Side-chain replacements in an antibody Fv against a DUF4258 protein

Target, a DUF4258 domain-containing protein from Eubacteriales: MNELTLEQIISLATNTANIVMSAHANKQCLKREINAEDILETLLKGSIIEQYPTDFPFPSCLMLGFTSKHKPMHVCCAIGDNKLWIITAYYPTEEKWESDYKTRKAVKNNDLFIL

Starting Fv: VH: QVQLQESGPGLVKPSQTLSLTCSFSGFSSDTDKPQIGWIRQPSGKGLEWLAYINYFDKKNYNPSLKSRLTISKDTSKNQVSLKITSVTAADTAVYFCARKEGGITDYWGQGTLVTVSS VL: DIQMTQSTSSLSASVGDRVTITCRASQRVGNNLAWYQQKPGKAVKLLIYYASRLASGVPSRFSGSGSGTDYTLTISSLQQEDFATYFCQQLYSYPLTFGQGTKLEIK

The predicted pose of the binder on its target:
């Protein structure tokens, strides 16, 4: 299967030695002021909201979780070489996401395509 | 606003190497895992994926074209290039640059026609 | 490799019609399916991603459905600007593959 499961993610994340932050993810988390504890909470208690089976070298998925202060968080992670790779993390906004933070918004100003 | 623009030679002789360049711009600051690559379309035929290069400079190629493909990226110029060696008439096509982000191919260039002819 | 089949190569319809274009995958691709619009001389435009999600800036008359091997793109009320060729693509496994295309001609 080219898709990740919650069972796989939780199995790896219960031992934090299995979790690897990519250089890109470290840079983004520093910029976005995201701490490792909130990422771990998302991995252990969050839900998979999108699958990216054609990410390479390893398939990835997008998870939705909530910080200890109840703020929604997205974490993109991949499984490869028996490690859980954190590709990126961010706080989703209602600019791009419906209020459930699971569903991408369609752009309502499609006048750009009528011009 | 994402923009992709292809440039290529127009005409290439059989057995030569076809070189294509894609210039890209307008990626938002929250673009995290872009893949940029190439898709081609022979006249009146379907689309064929050729290659992607990702944000870690890893490369993925269509295995049907085996070792004839080389994709590369020049980050300082915002360019992705594709080379196809030992071309034949079967390589005559419109070549599109495309971006894949969030697991979807969301932006394409307008395409550039390359004809392989004596 | 996963083969994508659009059984109809050409389709004629009138402005205002409801149009359905179909796509079949040779094996299950789940939600990993996209629909594109291609017009001569223009960049290819993403319409539908994840089988049923409307892409940014696409009019709401477009919709997608399916989740196994059989997928449809629907245009609920055809407009003159919808004259184009429509392709499906699977994004489940490499190599990435496309349907052959369905050319929509407006009467």
């Amino acid at each position: 299967m080219n898709e990740l499961t919650l069972e796989q993610i939780i199995s790896l994340a219960t031992n934090t030695a299995n979790i690897v932050m990519s250089a890109h993810a470290n840079k983004q988390c520093l910029k976005r002021e995201i701490n490792a504890e909130d990422i771990l909470e998302t991995l252990l208690k969050g839900s998979i909201i999108e699958q990216y089976p054609t990410d390479f070298p390893f398939p990835s998925c997008l998870m939705l979780g909530f910080t200890s202060k109840h703020k929604p968080m997205h974490v993109c992670c991949a499984i490869g070489d028996n490690k859980l790779w954190i590709i990126t993390a961010y706080y989703p906004t209602e600019e791009k996401w419906e209020s459930d933070y699971k569903t991408r918004k369609a752009v309502k100003n499609n006048d750009l395509f009528i011009l | 606003q994402v923009q992709l623009q292809e440039s290529g030679p127009g005409l290439v002789k059989p057995s030569q190497t076809l070189s294509l360049t894609c210039s890209f711009s307008g990626f938002s600051s929250d673009t995290d895992k872009p893949q940029i690559g190439w898709i081609r379309q022979p006249s009146g035929k379907g689309l064929e994926w050729l290659a992607y290069i990702n944000y870690f400079d890893k490369k993925n190629y269509n295995p049907s074209l085996k070792s004839r493909l080389t994709i590369s990226k020049d980050t300082s110029k915002n360019q992705v290039s594709l080379k196809i060696t030992s071309v034949t008439a079967a390589d005559t096509a419109v070549y599109f640059c495309a971006r894949k982000e969030g697991g979807i191919t969301d932006y394409w260039g307008q395409g550039t026609l390359v004809t392989v002819s004596s | 490799d996963i083969q994508m089949t659009q059984s109809t190569s050409s389709l004629s319809a009138s402005v205002g019609d409801r149009v359905t274009i179909t796509c079949r995958a040779s094996q299950r691709v789940g939600n990993n399916l996209a629909w594109y619009q291609q017009k001569p001389g223009k960049a290819v435009k993403l319409l539908i991603y994840y089988a049923s999600r409307l892409a940014s800036g696409v009019p709401s008359r477009f919709s997608g459905s399916g989740s196994g091997t059989d997928y449809t793109l629907t245009i609920s009320s055809l407009q003159q600007e919808d004259f184009a060729t429509y392709f499906c693509q699977q994004l489940y496994s490499y190599p990435l593959t496309f349907g052959q295309g369905t050319k929509l001609e407006i009467k």

Numbering is sequential along each chain, and antibody residues are marked heavy or light. The site centred on the target loop from Pro53 to Pro57. Heavy CDR2 surrounded target Phe56, both CDR3 loops met Thr54, and heavy CDR1 formed salt bridges with target Arg32, Asp55 and Lys96. Nothing was measured; all structures and binding outcomes were computed. The starting Fv was the first lead.

Light N32Q was predicted to bind more strongly and became the current lead. In light CDR1, the asparagine had hydrogen-bonded to target Glu3. Glutamine bonded to the backbone of target Gln51 instead and stayed against Pro53. Its extra methylene probably brought a better partner within reach, although the heavy chain lost packing against target His24.

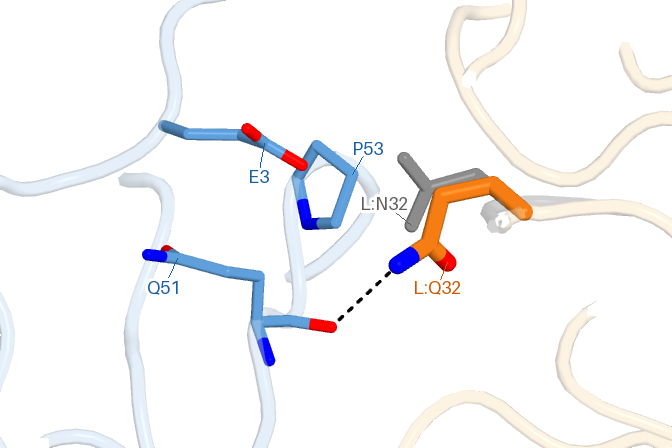
Light N32Q, old side chain gray and new orange, with target Glu3, Gln51 and Pro53 in blue. Each close-up shows one of several predicted models, with close polar atoms joined by dashes; the description keeps to bonds found in a majority of the models.

Heavy D32E was likely on par with the current lead and was set aside. The CDR1 aspartate had bonded to target His24 and Thr88 and paired with Arg32. In a shifted pose, glutamate paired with target Lys96, while heavy Asp30 picked up target Lys31 and Arg32, perhaps balancing the exchange.

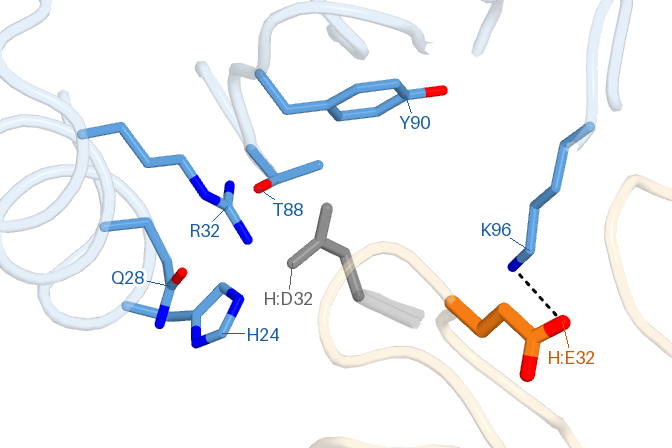
Heavy D32E with target His24, Arg32, Thr88 and Lys96.

For light S93H, the prediction was about equal binding, so the current lead stayed. The CDR3 serine had only grazed target Thr54, whereas histidine hydrogen-bonded to target Asn2. The pose moved, and the added bond brought no evident net benefit.

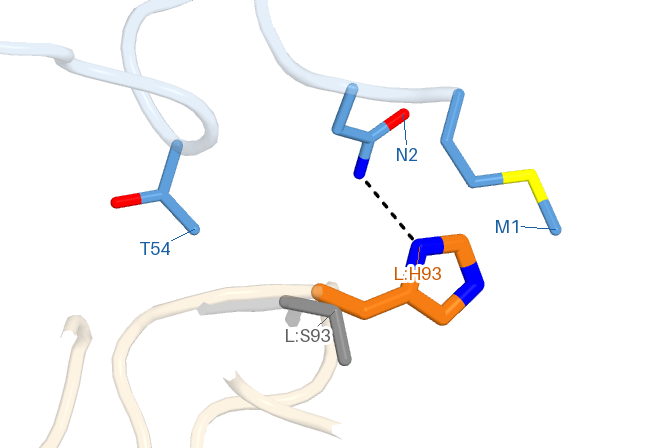
Light S93H with target Met1, Asn2 and Thr54.

The mutant heavy K58Q + heavy N60A + light S93N was expected to lose affinity and was dropped. Both heavy CDR2 positions still touched target Phe56, heavy Gln58 also reached target Pro57, and light Asn93 bonded to target Asn2. However, heavy Tyr55 left target Ile87 and light Tyr92 left target Pro53. The small alanine may have covered the phenyl ring less well, but its effect was not isolated.

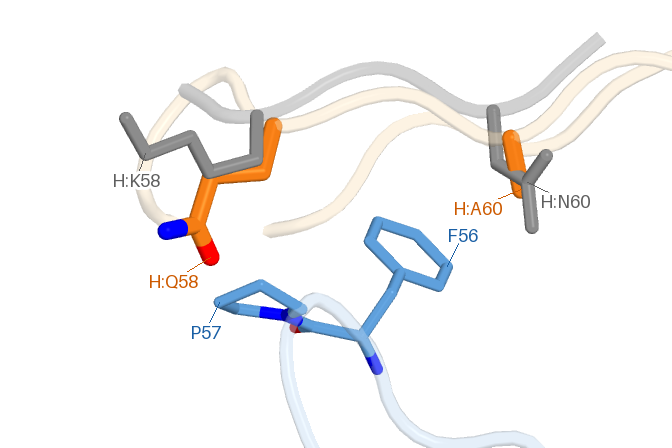
Heavy K58Q + N60A with target Phe56 and Pro57.

Introducing heavy K100R + heavy G102A + light S93N improved predicted binding, and all three were carried forward. In heavy CDR3, lysine had hydrogen-bonded to target Thr54; arginine, with more donor groups, engaged both its side chain and its backbone. Alanine set a methyl group against target Tyr52, which glycine had only brushed. Light Asn93, like the serine before it, made little contact. The heavy replacements therefore looked the likelier contributors, though neither was tried alone.

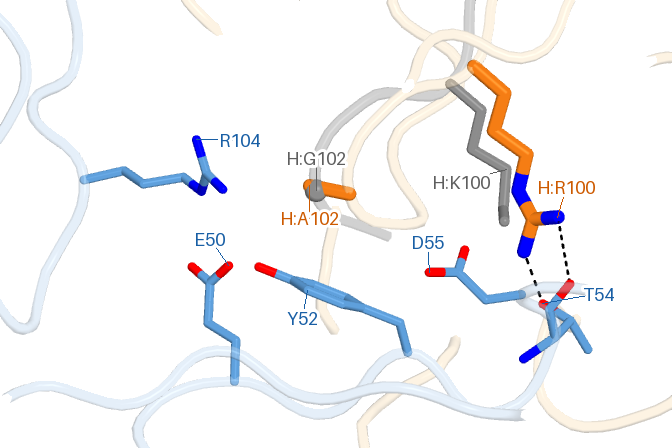
Heavy K100R + G102A with target Tyr52, Thr54 and Asp55.

Heavy N54M + heavy Y55Q + light Y50S made the modelled binding far weaker, and the current lead stood. Heavy Asn54 had lain against target Phe56 and bonded to its backbone, heavy Tyr55 had touched target Ile87, and light Tyr50 had bonded to target Glu50. No reliable pose emerged, so the loss of these CDR2 contacts was only a possible explanation.

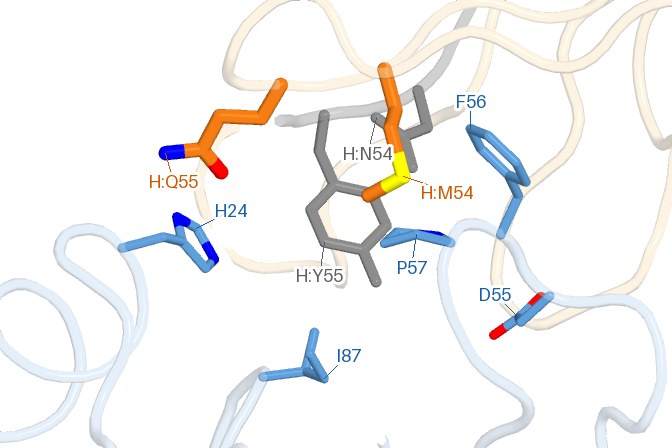
Heavy N54M + Y55Q with target His24, Phe56 and Ile87.

The mutant heavy Y55E + heavy F56Q + light N93F seemed, in the model, to bind about as strongly as the current lead and was not kept. The polar replacements gave up the heavy aromatics' packing against target Ile87 and Ser22, while light Phe93 settled against target Asn2. Either the changes offset one another or those two rings contributed little.

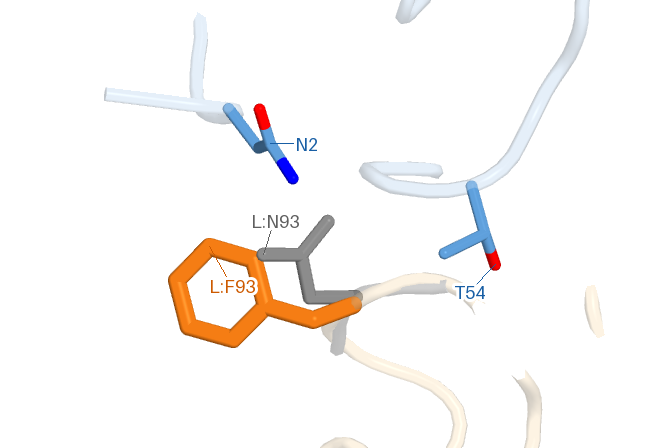
Light N93F with target Asn2 and Thr54.

Heavy N54W + heavy G103V + light Y92F was likely a far poorer binder and was discarded. In the current lead, heavy Asn54 bonded to the target Phe56 backbone, heavy Gly103 skimmed target Tyr52, and light Tyr92 rested on target Asn2 and Pro53. Tryptophan and valine might have crowded the site, but there was no trustworthy pose to check.

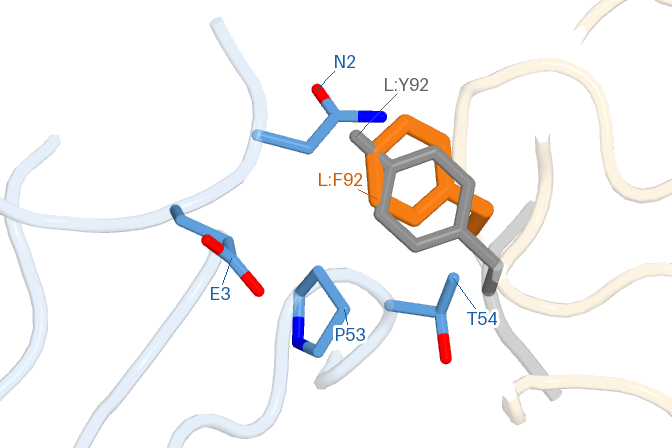
Light Y92F with target Asn2, Glu3 and Pro53.

For heavy D32E + F56E, the prediction was tighter binding, and this mutant became the current lead. Heavy Glu32 retained the aspartate's salt bridge to target Arg32, hydrogen bond to Thr88 and backbone bond to His24, and its longer side chain reached Tyr90. Heavy Glu56 gave up the phenylalanine's packing on target Ser22 and Ile87, while heavy Tyr55 came against target His24. Since D32E alone had been neutral on an earlier lead, the gain may have come from F56E or depended on the combination of residues now present.

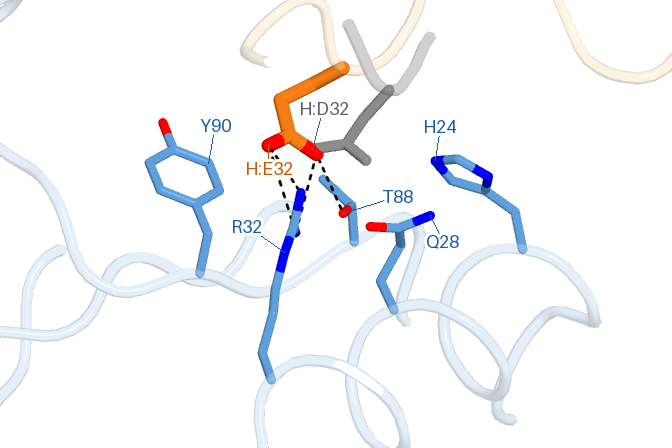
Heavy D32E with target His24, Arg32, Thr88 and Tyr90.

The mutant heavy Y55H + heavy K58Q + light L91S was expected to roughly match the current lead's affinity and was not adopted. Histidine took over the tyrosine's contact with target His24, and glutamine kept target Phe56 while adding Pro57. Light position 91 bonded to target Thr54 through its own backbone, which plausibly made its side chain easy to exchange.

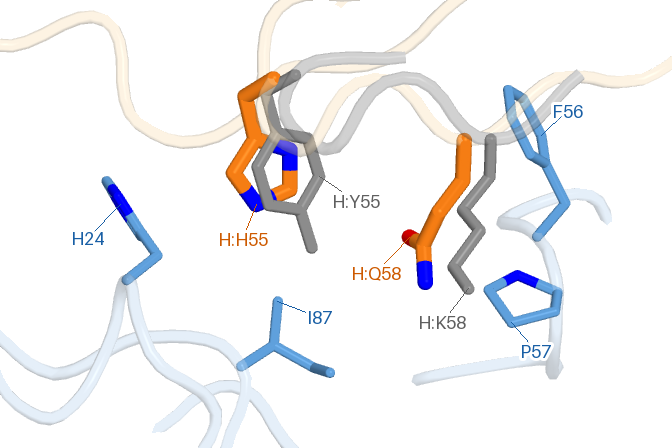
Heavy Y55H + K58Q with target His24, Phe56 and Pro57.

Introducing heavy Q35R brought a decline in predicted binding, so glutamine stayed. It had lain against target Phe56, whereas arginine formed a salt bridge with target Asp55. The pose shifted, and heavy Glu32 lost its links to target His24 and Arg32. The new charge pair apparently did not repay that disruption.

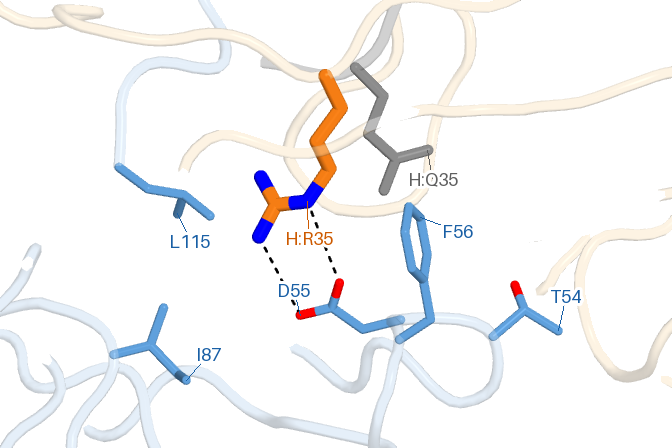
Heavy Q35R with target Thr54, Asp55 and Phe56.

Heavy S29A + K33M + K58Q left modelled binding about the same, and the current lead was retained. Heavy position 29 made no lasting contact either way, and heavy Gln58 again added target Pro57. Methionine traded the lysine's salt bridge to target Asp55 and contact with Tyr52 for packing on Ile87 and Thr88, keeping Cys76. Nonpolar contact may have compensated for the missing charge.

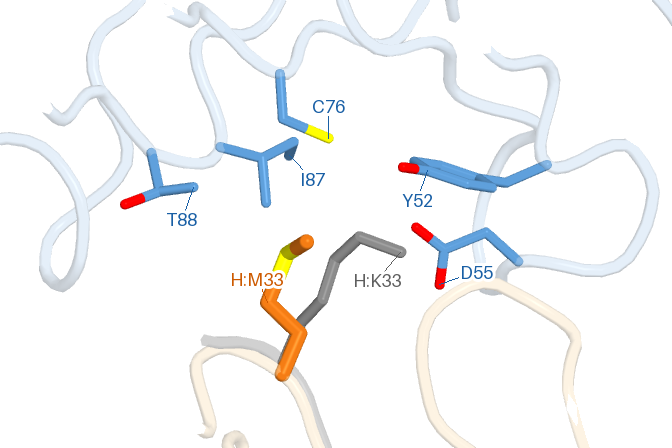
Heavy K33M with target Tyr52, Asp55, Cys76, Ile87 and Thr88.

Heavy K33M + Q35R appeared, by prediction, to bind less strongly and was dropped. Heavy Arg35 replaced heavy Lys33 as the partner of target Asp55, but in the altered pose methionine found no stable contact. Heavy Asp30 also lost target Lys96, so removing the neighbouring positive charge did not rescue the arginine.

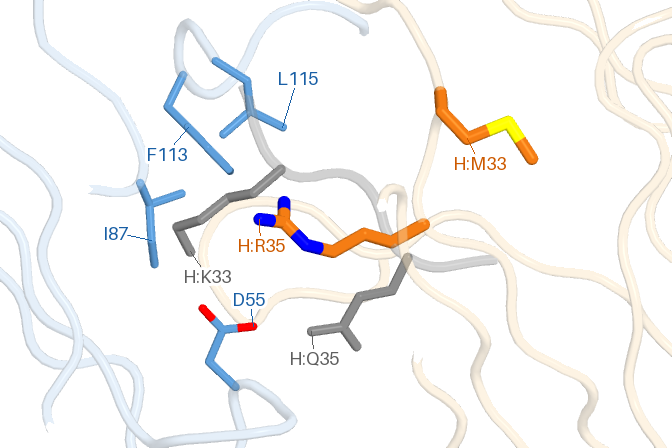
Heavy K33M + Q35R, the old binder laid onto the new pose, with target Asp55, Ile87 and Phe113.

Heavy K33M + heavy Q35R + light L91S was likely a poorer binder too, and was not kept. Arginine contacted both target Asp55 and Phe56, methionine moved to target His24, and light Ser91 preserved the backbone bond to target Thr54. Once more the pose shifted and heavy CDR1 lost its bonds to target Lys96 and His24, a probable cost of the arginine.

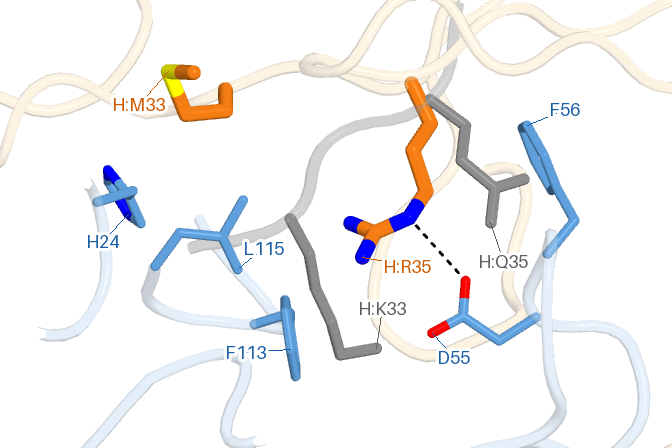
Heavy K33M + Q35R, the old binder overlaid on the new pose, with target His24, Asp55 and Phe56.

For heavy E32R + light Y92L, the prediction was far looser binding, and the current lead stood. The glutamate had paired with target Arg32; in a rearranged complex, the new arginine went to target Asp55, Ile87, Phe113 and Leu115. Leucine kept the tyrosine's packing on target Glu3 and Pro53 but lost the backbone bond to Asn2. Reversing the charge beside a target arginine was a plausible cause, though not an isolated one.

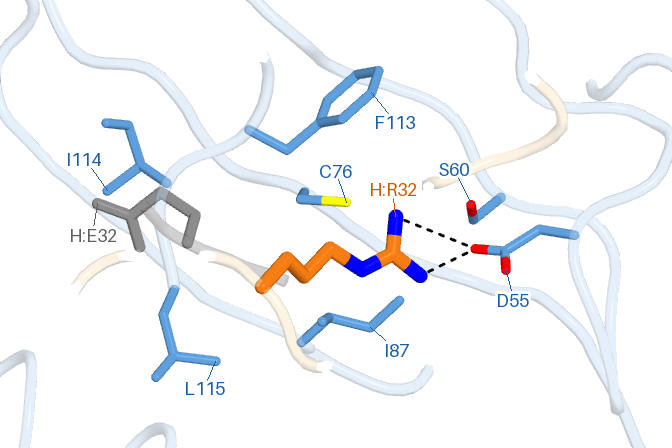
Heavy E32R with target Asp55, Ile87, Phe113 and Leu115.

The best design carried heavy D32E + F56E + K100R + G102A and light N32Q + S93N, and was predicted to bind far better than the start.

Final Fv: VH: QVQLQESGPGLVKPSQTLSLTCSFSGFSSDTEKPQIGWIRQPSGKGLEWLAYINYEDKKNYNPSLKSRLTISKDTSKNQVSLKITSVTAADTAVYFCARREAGITDYWGQGTLVTVSS VL: DIQMTQSTSSLSASVGDRVTITCRASQRVGNQLAWYQQKPGKAVKLLIYYASRLASGVPSRFSGSGSGTDYTLTISSLQQEDFATYFCQQLYNYPLTFGQGTKLEIK

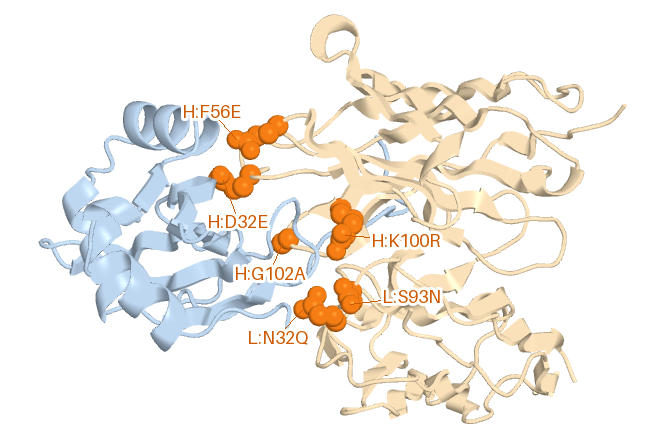
The final complex, target pale blue and binder pale orange, with side chains that differ from the start as orange spheres.

The predictions favored a binder that enclosed the target's central loop. Heavy Gln35, Tyr52, Asn54, Lys58 and Asn60 surrounded target Phe56, while heavy Arg100 and light CDR3 hydrogen-bonded to target Thr54. Glutamine at light 32, reaching the target Gln51 backbone, was the only replacement to help on its own. Arginine at heavy 100 and a small methyl side chain at heavy 102 were favored as part of a group. In the final model, heavy CDR3, light CDR2 and nearby framework residues also held the target's tail from Arg104 to Asn110.

The predictions also favored acidic side chains at heavy 30 and 32, facing target Lys96 and Arg32, and a long side chain at heavy 33 against target Cys76. Heavy 55, 56 and 58 and light 91 and 93 tolerated changes. The models argued against arginine at heavy 35 and, less certainly because other replacements came along, against bulky residues at heavy 54 or a positive charge at heavy 32. A new salt bridge to target Asp55 never improved predicted binding when it came at the expense of the existing heavy CDR1 contacts.